Researcher: What is the target, and where does the binder sit?

Modeller: It is a ribosomal-protein-alanine acetyltransferase from Desulfurivibrio, possibly a single domain of it. The site spans several strands, the edge of a helix and neighbouring loops. Structures and outcomes alike are computed, with effects on binding inferred from how the modelled interfaces score, so nothing here is measured.

Researcher: The target sequence is: MKIFIRDLAAADLPAVAAMEADEPGGWSLEQWTAELARAGGWQLVALDSATGRVIGYMAGMAVGNEAEIFRLLVAPDCRRRGVATGLLRQLWKRLPGLGVTSCFLEVRAANRAALELYRQMGFEHCGLRPGYYHDPEDDAVVLARPVAKGPNMLNQGGSA

Our first working design, a 77-residue minibinder, is: SVPELIKEALKKSGVLTEEQYEELEKSIEELAKKGKINALKYVLKDVIEVLNDPSLSDEIAYKKIFMHFYNALYPEN

Co-folded model of the target and the binder:
């Protein structure tokens, strides 16, 4: 699969909203509209180059020398094909230009697939917040990665 | 109460514009209404930590506080 990654634009929102509607706890169209307008925010979209289909996207924000990833989603039928890896690699190319030296995220302790992805992408355990999430209750695992590190993604071509 | 402690810390700080405070106040009320008490306790801890960091400008302090509320309101799945 050939993947093209660019800035998420308003024209992408119908496809993004459709994908979010299929996710438990998915972000509304209103939230995505606000996200595109966020000062200090960045949003990326991944497209299947052959079809132009939106197959993944991410959103986050830079504050001072830190960045936070708020959302990263890959279409269920496109998982394990390097889409998430490609999005993260593109983000890593941009963060130094924003003055960012560290990137953070929070993920449910029960989300083992996401934890493994971020570990493979060079994120490390930075902290734990017992009971942080609700419905259902779950711990938040805080993950962090330095931006100045070269990619630890030596074998990530073509996989999620 | 944890919601009132957060509101008091934000008001007393002098860091926020009235509009920024009103935005965060709505977020506090939404979290409380949804029964997200543990998230609110972590938000209180985060707010106090940011406000006690003398190296932060008001703009950076506000943005860090905003980010902590955002993560509590819109958790990763």
């Amino acid at each position: 699969m050939k993947i093209f990654i660019r800035d998420l634009a308003a024209a992408d929102l119908p496809a993004v909203a459709a994908m979010e509607a299929d996710e438990p706890g998915g972000w509304s169209l209103e939230q995505w509209t606000a996200e595109l307008a966020r000062a200090g925010g960045w949003q990326l979209v991944a497209l299947d180059s052959a079809t132009g289909r939106v197959i993944g996207y991410m959103a986050g924000m830079a504050v001072g020398n830190e960045a936070e990833i708020f959302r990263l989603l890959v279409a269920p039928d496109c998982r394990r094909r390097g889409v998430a890896t490609g999005l993260l690699r593109q983000l890593w190319k941009r963060l130094p230009g924003l003055g960012v030296t560290s990137c953070f995220l929070e993920v449910r302790a029960a989300n083992r697939a996401a934890l493994e992805l971020y570990r493979q992408m060079g994120f490390e355990h930075c902290g734990l917040r017992p009971g942080y999430y609700h419905d259902p209750e779950d711990d938040a695992v805080v993950l962090a990665r330095p931006v100045a590190k070269g990619p630890n993604m030596l074998n990530q071509g073509g996989s999620a | 109460s944890v919601p009132e402690l957060i509101k008091e810390a934000l008001k007393k700080s002098g860091v926020l514009t009235e509009e920024q405070y009103e935005e965060l106040e709505k977020s506090i009320e939404e979290l409380a209404k949804k029964g997200k008490i543990n998230a609110l306790k972590y938000v209180l801890k985060d707010v106090i930590e940011v406000l006690n960091d003398p190296s932060l400008s008001d703009e950076i302090a506000y943005k860090k506080i905003f980010m902590h509320f955002y993560n509590a309101l819109y958790p990763e799945n």

Every mutation is in the binder, and each design is built on and compared with the working design. What about Phe66Met? Phe66, in the fourth helix, rests against target Arg38 and Met61.

Modeller: It scores about level, so the working design stays. Methionine keeps the Met61 contact but loses Arg38, and binder Tyr70 loses its hydrogen bond to target Glu35. A ring seems dispensable here.

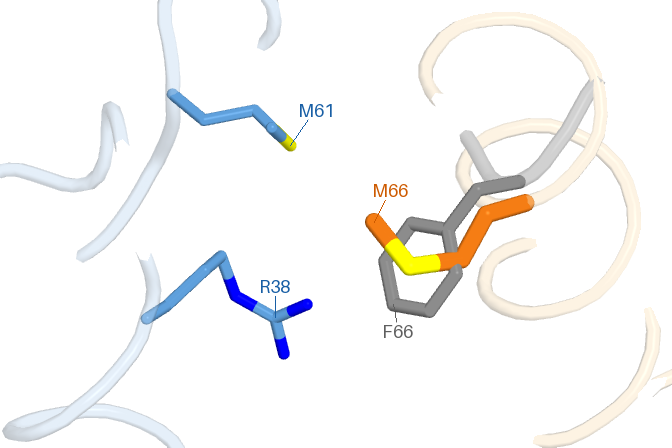
Phe66Met beside target Arg38 and Met61, with the old side chain gray, the new one orange and target residues blue, as in all close-ups. These views use one predicted model apiece and draw its polar contacts as dashes; the text counts only contacts that most of the models share.

Researcher: And Lys36Arg? This loop lysine leans on target His134.

Modeller: That is predicted to bind worse. Arginine keeps His134 and hydrogen-bonds to the backbone of target Tyr132, which binder Ala39 now touches too. These contacts don't explain the decline.

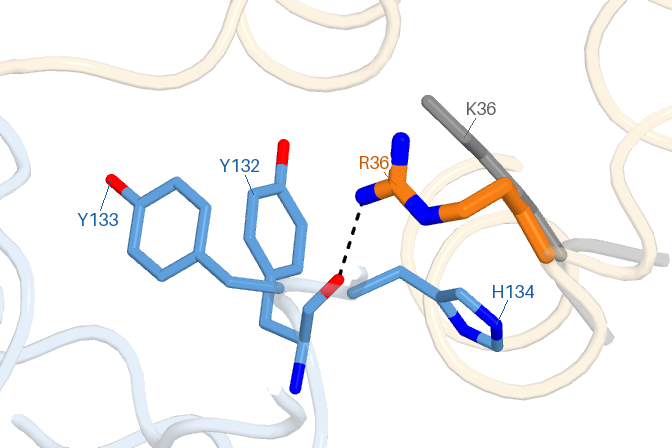
Lys36Arg with target Tyr132, Tyr133 and His134.

Researcher: How does Ile60Glu/Glu76Asp fare? Ile60, in the fourth helix, meets target Val63, while Glu76, in the tail, only grazes residues including target Arg71 and Arg108.

Modeller: The pair is inferior by the score. Asp76 forms a salt bridge with Arg108, and its backbone hydrogen-bonds to Arg71. Glu60 still reaches Val63, but a charge against that nonpolar side chain is probably costly.

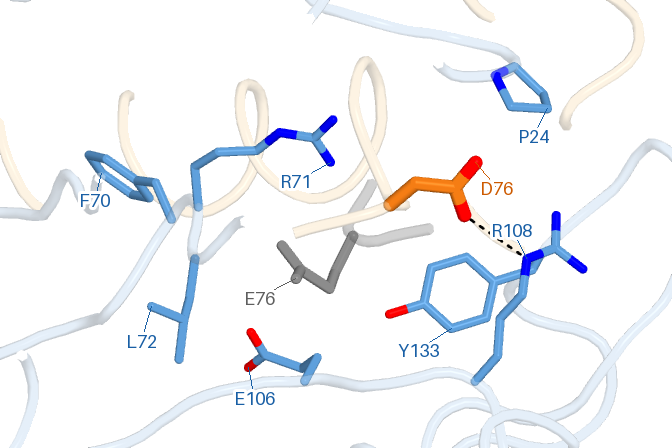
Glu76Asp with target residues including Arg71, Leu72 and Arg108.

Researcher: What about Ile60Glu alone, changing just the residue against target Val63?

Modeller: It scores far below the working design. Glu60 has no stable partner on the target, which suggests the position needs a hydrophobic side chain. Asp76 may have cushioned the loss in the previous design.

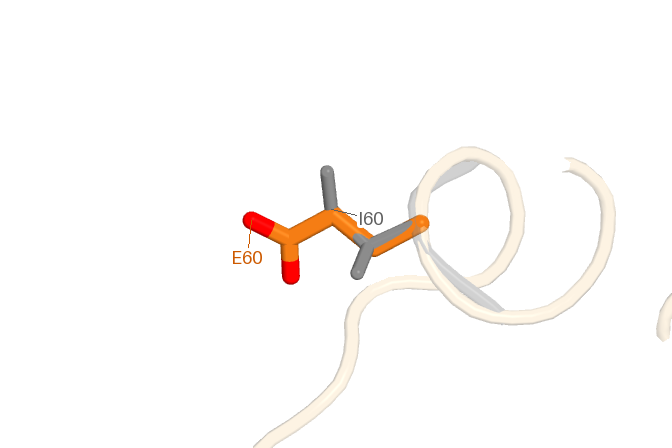
Ile60Glu, with the old binder laid onto the new pose and no target residue near enough to draw.

Researcher: Consider Gly35His/Tyr42Gln. Loop residue Gly35 brushes target His134. Tyr42, in the third helix, lies against target Arg129 and Tyr132 and hydrogen-bonds to the Pro130 backbone.

Modeller: Predicted binding is much worse, and the binder cannot be placed reliably. Losing the broad tyrosine ring is a plausible cause, but replacing glycine could also strain the binder's loop.

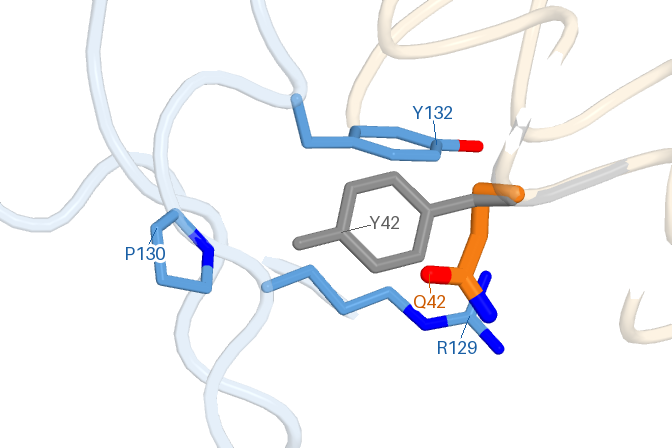
Tyr42Gln laid onto the earlier pose, near target Arg129, Pro130 and Tyr132.

Researcher: What happens with Lys36Asn/Lys64Asn/Asn77Gln? Lys36 touches target His134, Lys64 in the fourth helix pairs with target Glu66, and the backbone of terminal Asn77 bonds to target Asn111.

Modeller: This design scores below the working design. Asn36 keeps His134 and bonds to the target's Tyr132 backbone, but Gln77 merely skims target Arg71. Asn64 trades the salt bridge for contact with target Val63, which binder Ile60 leaves. The lost charge pair may matter, though it isn't isolated.

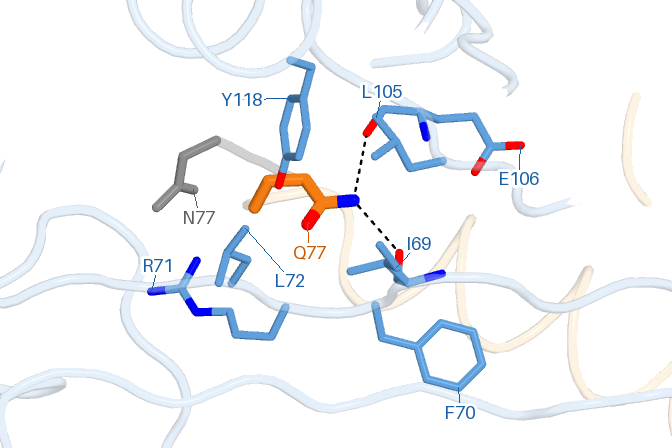
Asn77Gln near target Phe70, Arg71 and Leu72, with the old binder laid onto the new pose.

Researcher: And Ala72Ile? Ala72 ends the fourth helix, its backbone hydrogen-bonded to target Tyr132.

Modeller: By the score it is greatly inferior, and no dependable arrangement of the complex emerges. A bulky, branched side chain probably doesn't fit where the backbone approaches the target so closely.

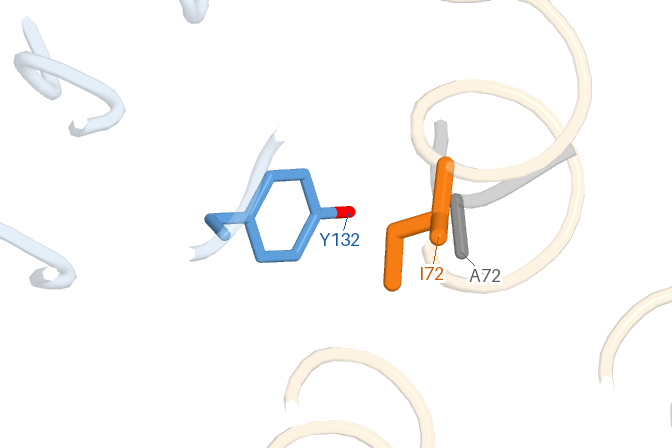
Ala72Ile laid onto the earlier pose beside target Tyr132.

Researcher: What does Asp46Glu do? Asp46, in the third helix, makes a salt bridge with target Arg129.

Modeller: It is predicted to bind worse. Glu46 holds no lasting contact, and binder Tyr42 loses its bond to the target's Pro130 backbone. The charge is unchanged, so the extra length likely misplaces the carboxylate.

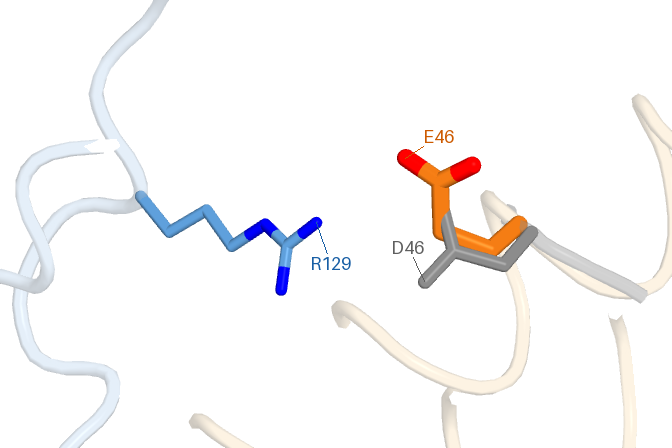
Asp46Glu with target Arg129.

Researcher: Next is Ile37Ala/Tyr42Ala/Lys63Ala. Ile37 hardly reaches target His134, Tyr42 engages target Arg129, Pro130 and Tyr132, and Lys63 lies across target Met61 and Val63.

Modeller: It scores far lower, with the binder's position left uncertain. Alanine strips surface from both the third and fourth helices, and might loosen the binder's own fold. Tyr42 is again a suspect, but no single mutation can be blamed.

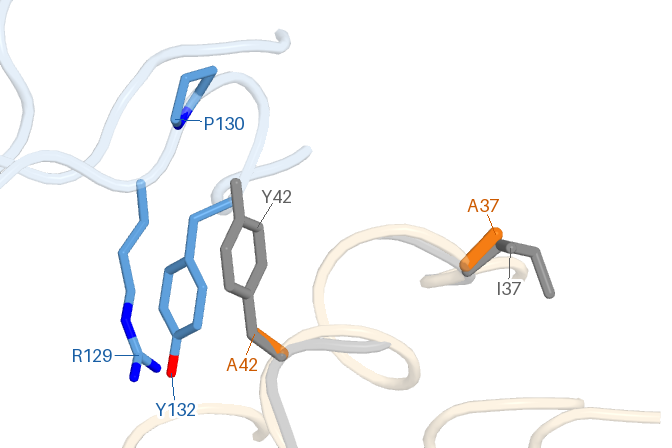
Tyr42Ala and Ile37Ala laid onto the earlier pose, with target Arg129, Pro130 and Tyr132.

Researcher: How about Asn38Val/Asp46Tyr, both in the third helix? Asn38 hydrogen-bonds to the backbone of target Gly131, and Asp46 pairs with target Arg129.

Modeller: That combination is predicted to bind far worse and yields no trustworthy placement. Valine's side chain cannot hydrogen-bond and tyrosine lacks the negative charge, so the helix presumably loses its polar hold on the target.

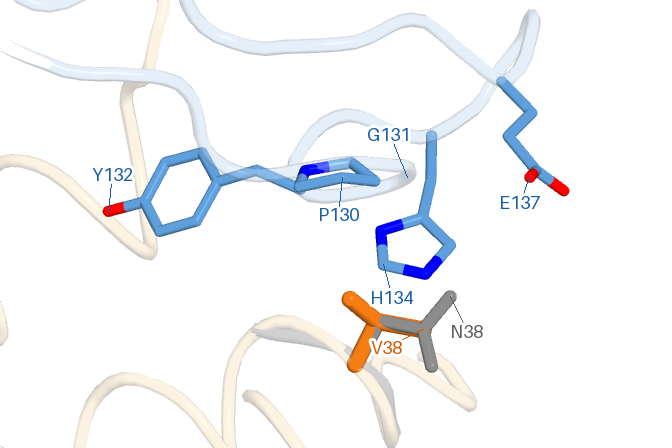
Asn38Val laid onto the earlier pose, near target Pro130, Gly131 and Tyr132.

Researcher: And Met67Leu? Met67, midway along the fourth helix, sits against target Glu68 and Phe70.

Modeller: The score is essentially unchanged, and Met67 stays. Leucine keeps those partners and adds target Met61 and Val63. Either hydrophobic side chain appears to fill this spot adequately.

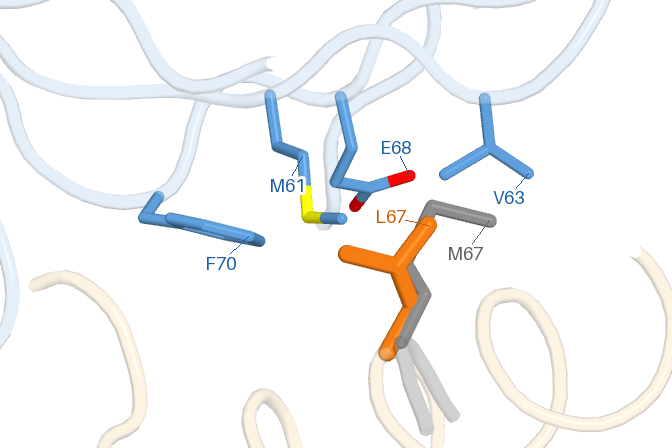
Met67Leu with target Met61, Val63, Glu68 and Phe70.

Researcher: What of Tyr70Phe/Glu76Asp/Asn77Gln? Tyr70, in the fourth helix, contacts target Trp27, Arg38 and Phe70 and hydrogen-bonds to Glu35 and Arg38. Glu76 makes only glancing contacts, and Asn77's backbone bonds to target Asn111.

Modeller: It scores above the working design and replaces it. Binder Phe70 keeps the ring contacts without the hydrogen bonds. Asp76 nestles against target Phe70 and Arg71, forming a salt bridge with Arg71 and bonding to the Leu72 backbone. Gln77 touches target Val107, and its backbone bonds to Arg108. A better-seated tail may explain the gain, though the mutations share the credit.

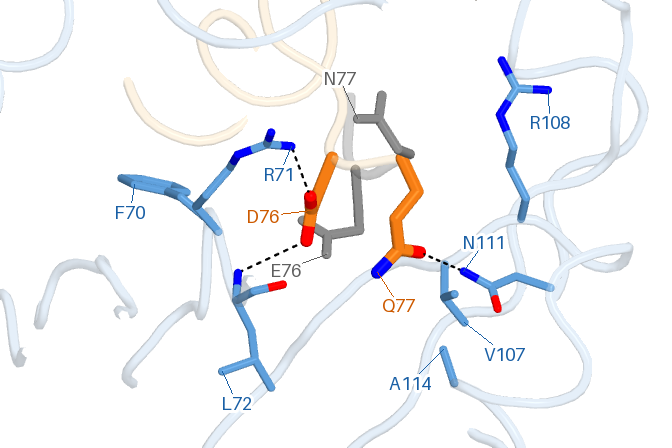
Asn77Gln and Glu76Asp with target residues including Arg71, Leu72, Val107 and Arg108.

Researcher: From that design, what does Lys36Arg/Asn38His give? Lys36 meets target His134, while Asn38 touches target Gly131 and bonds to its backbone.

Modeller: The result is inferior by the score. Arg36 hydrogen-bonds to His134 and the target's Tyr132 backbone, but His38 touches Gly131 without bonding. Binder Asp76 also loses several contacts, including its bond to target Leu72. These losses may contribute, although Arg36 already scored lower alone.

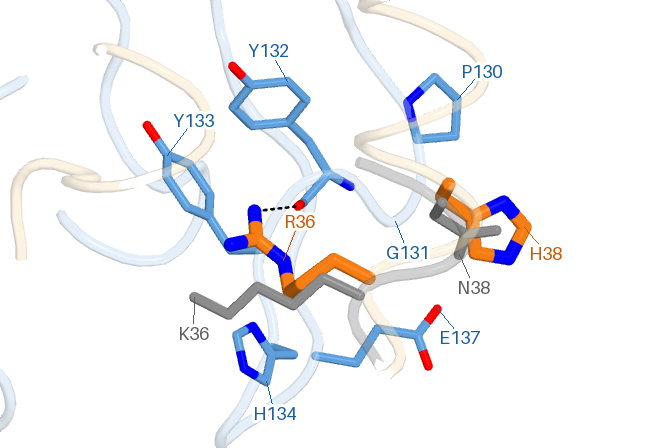
Asn38His and Lys36Arg with target residues including Gly131, Tyr132 and His134.

Researcher: And Asn71Lys? Asn71, in the fourth helix, hydrogen-bonds to target Glu68 and Glu106 and touches target Phe70.

Modeller: This is predicted to bind better and becomes the working design. Lysine forms salt bridges with both glutamates while still lying against Phe70, so a positive charge likely suits this acidic spot. Binder Tyr74 also reaches target Trp27, and Gln77 bonds to target Arg108 and Asn111.

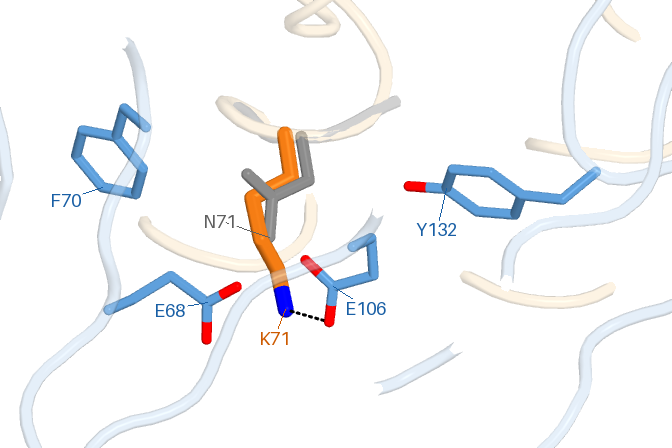
Asn71Lys with target Glu68, Phe70, Glu106 and Tyr132.

Researcher: Take Lys36Ala/Ala39Val/Phe70Trp. Lys36 contacts target His134, Ala39 in the third helix just brushes target Tyr132 and His134, and binder Phe70 rests on target Trp27, Arg38 and Phe70.

Modeller: It scores below the working design. Val39 gains contact with Tyr132, but Ala36 scarcely reaches His134 and Trp70 loses Trp27. Binder Asp76 shifts its salt bridge from target Arg71 to Arg108. The larger ring may sit poorly, though the other mutations could also be responsible.

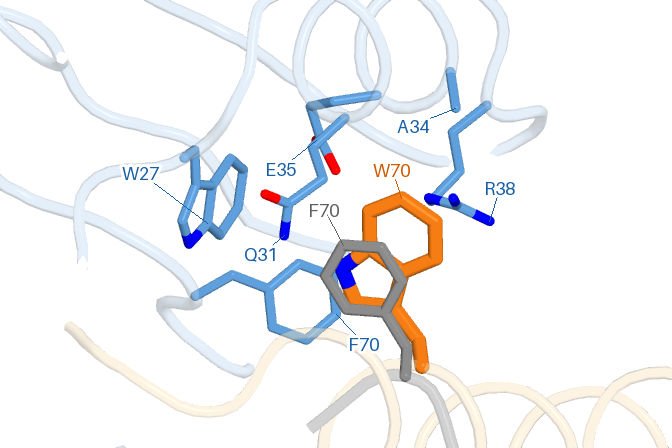
Phe70Trp with target residues including Trp27, Arg38 and Phe70.

Researcher: What about Ala39Glu/Gln77Trp? Ala39 lies at the fringe of target Tyr132 and His134, and Gln77 hydrogen-bonds to target Arg108 and, through its backbone, Asn111.

Modeller: Predicted binding is far worse, and the binder shifts. Glu39 presses on Tyr132, while Trp77 keeps Asn111 but turns to target Glu20 and Arg71. Binder Phe66 and Phe70 leave target Arg38, and binder Ala72 loses its bond to Tyr132. Added bulk at either position may displace the binder.

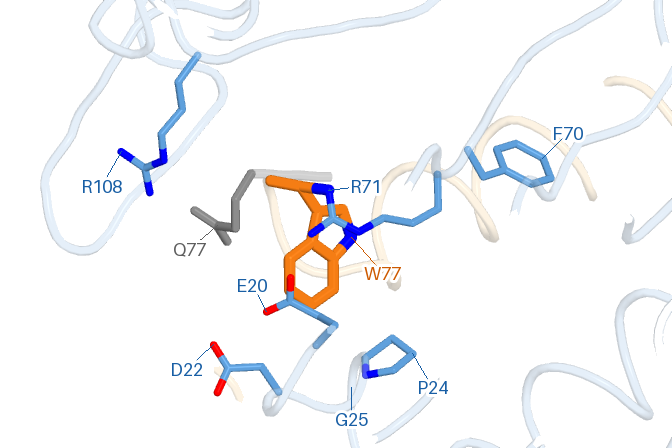
Gln77Trp with target residues including Glu20, Arg71 and Arg108.

Researcher: How does Lys63Met/Phe66Glu compare? Lys63 lies over target Met61 and Val63, and Phe66 against target Arg38 and Met61.

Modeller: It is superior by the score, so both mutations carry forward. Met63 covers target Ala39, Met61 and Val63, and binder Glu66 forms a salt bridge with Arg38. Binder Met67 also gains target Met61, and binder Phe70 gains target Glu35. Each mutation plausibly suits its surroundings, hydrophobic against hydrophobic and acid against base, but neither is tested alone.

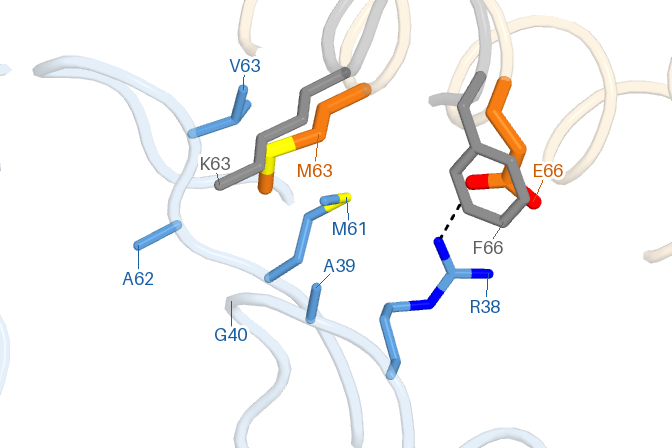
Lys63Met and Phe66Glu with target residues including Arg38, Ala39, Met61 and Val63.

Researcher: And Asn38Gln, at the residue that bonds to the target's Gly131 backbone?

Modeller: It scores about the same, so Asn38 remains. Glutamine touches Gly131 and bonds to the backbone of target Pro130 instead, apparently an even exchange.

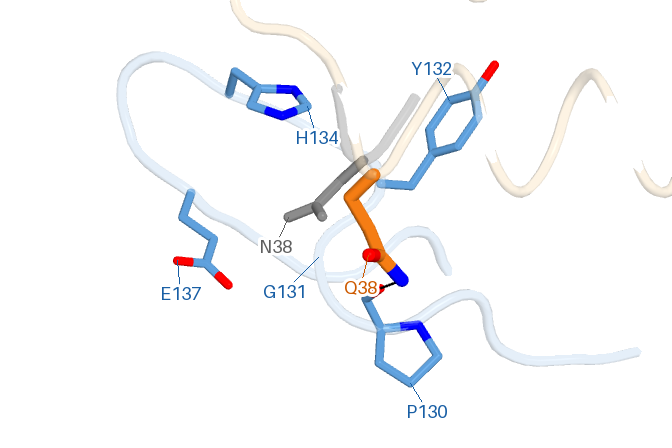
Asn38Gln with target residues including Pro130 and Gly131.

Researcher: What about Asn38Lys, at that same contact with target Gly131?

Modeller: Predicted binding is little changed, and the working design stands. Lysine rests on Gly131 and forms a salt bridge with target Glu137, which may offset the missing backbone bond.

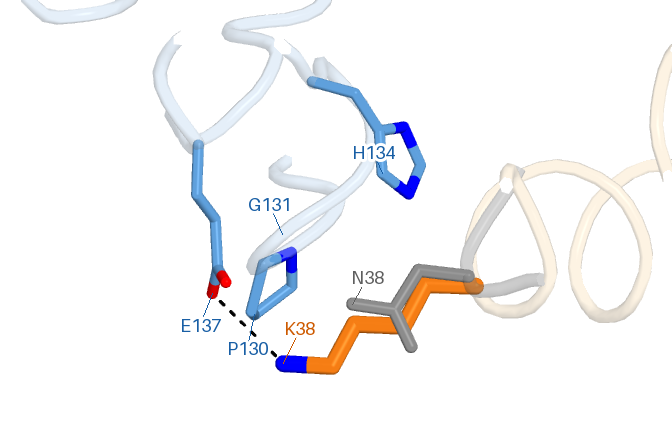
Asn38Lys with target Pro130, Gly131, His134 and Glu137.

Researcher: Which design is best overall?

Modeller: The one carrying Lys63Met/Phe66Glu/Tyr70Phe/Asn71Lys/Glu76Asp/Asn77Gln. It scores far above the start, and its interface is predicted with confidence.

Its sequence is: SVPELIKEALKKSGVLTEEQYEELEKSIEELAKKGKINALKYVLKDVIEVLNDPSLSDEIAYMKIEMHFFKALYPDQ

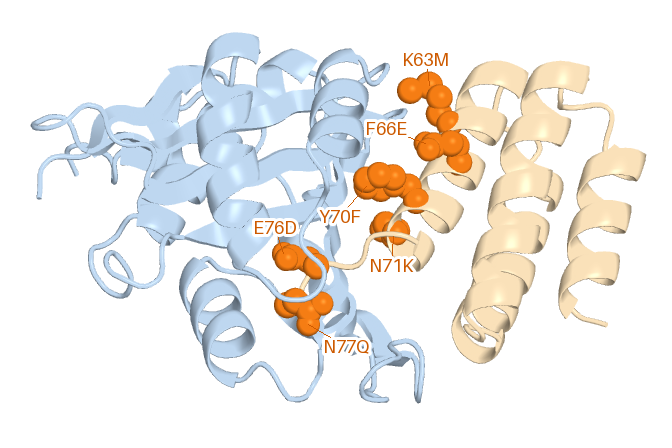
The final complex, with the target pale blue, the binder pale orange and side chains that differ from the start as orange spheres.

Researcher: So what does this target want from a binder?

Modeller: The predictions favor a fourth helix with hydrophobic side chains at 60, 63 and 67, covering the target's Met61 and Val63 patch, and a ring at 70 against target Trp27 and Phe70. Matched charges surround them. Lysine at binder position 71, between target Glu68 and Glu106, is the clearest individual gain. The best design also pairs its Lys64 with target Glu66, its Glu66 with target Arg38, and its Asp76 with target Arg71.

Along the target's stretch from Arg129 to His134, they favor keeping binder Lys36, Tyr42, the short acid Asp46 and the small Ala72. Binder position 38 accepts asparagine, glutamine or lysine, and 67 takes leucine as well as methionine.

They argue against glutamate at binder positions 46 or 60, isoleucine at 72 and arginine at 36. With less certainty, because the evidence comes from combined mutations, they also disfavor replacing Tyr42, enlarging Ala39, or placing tryptophan at 70 or 77.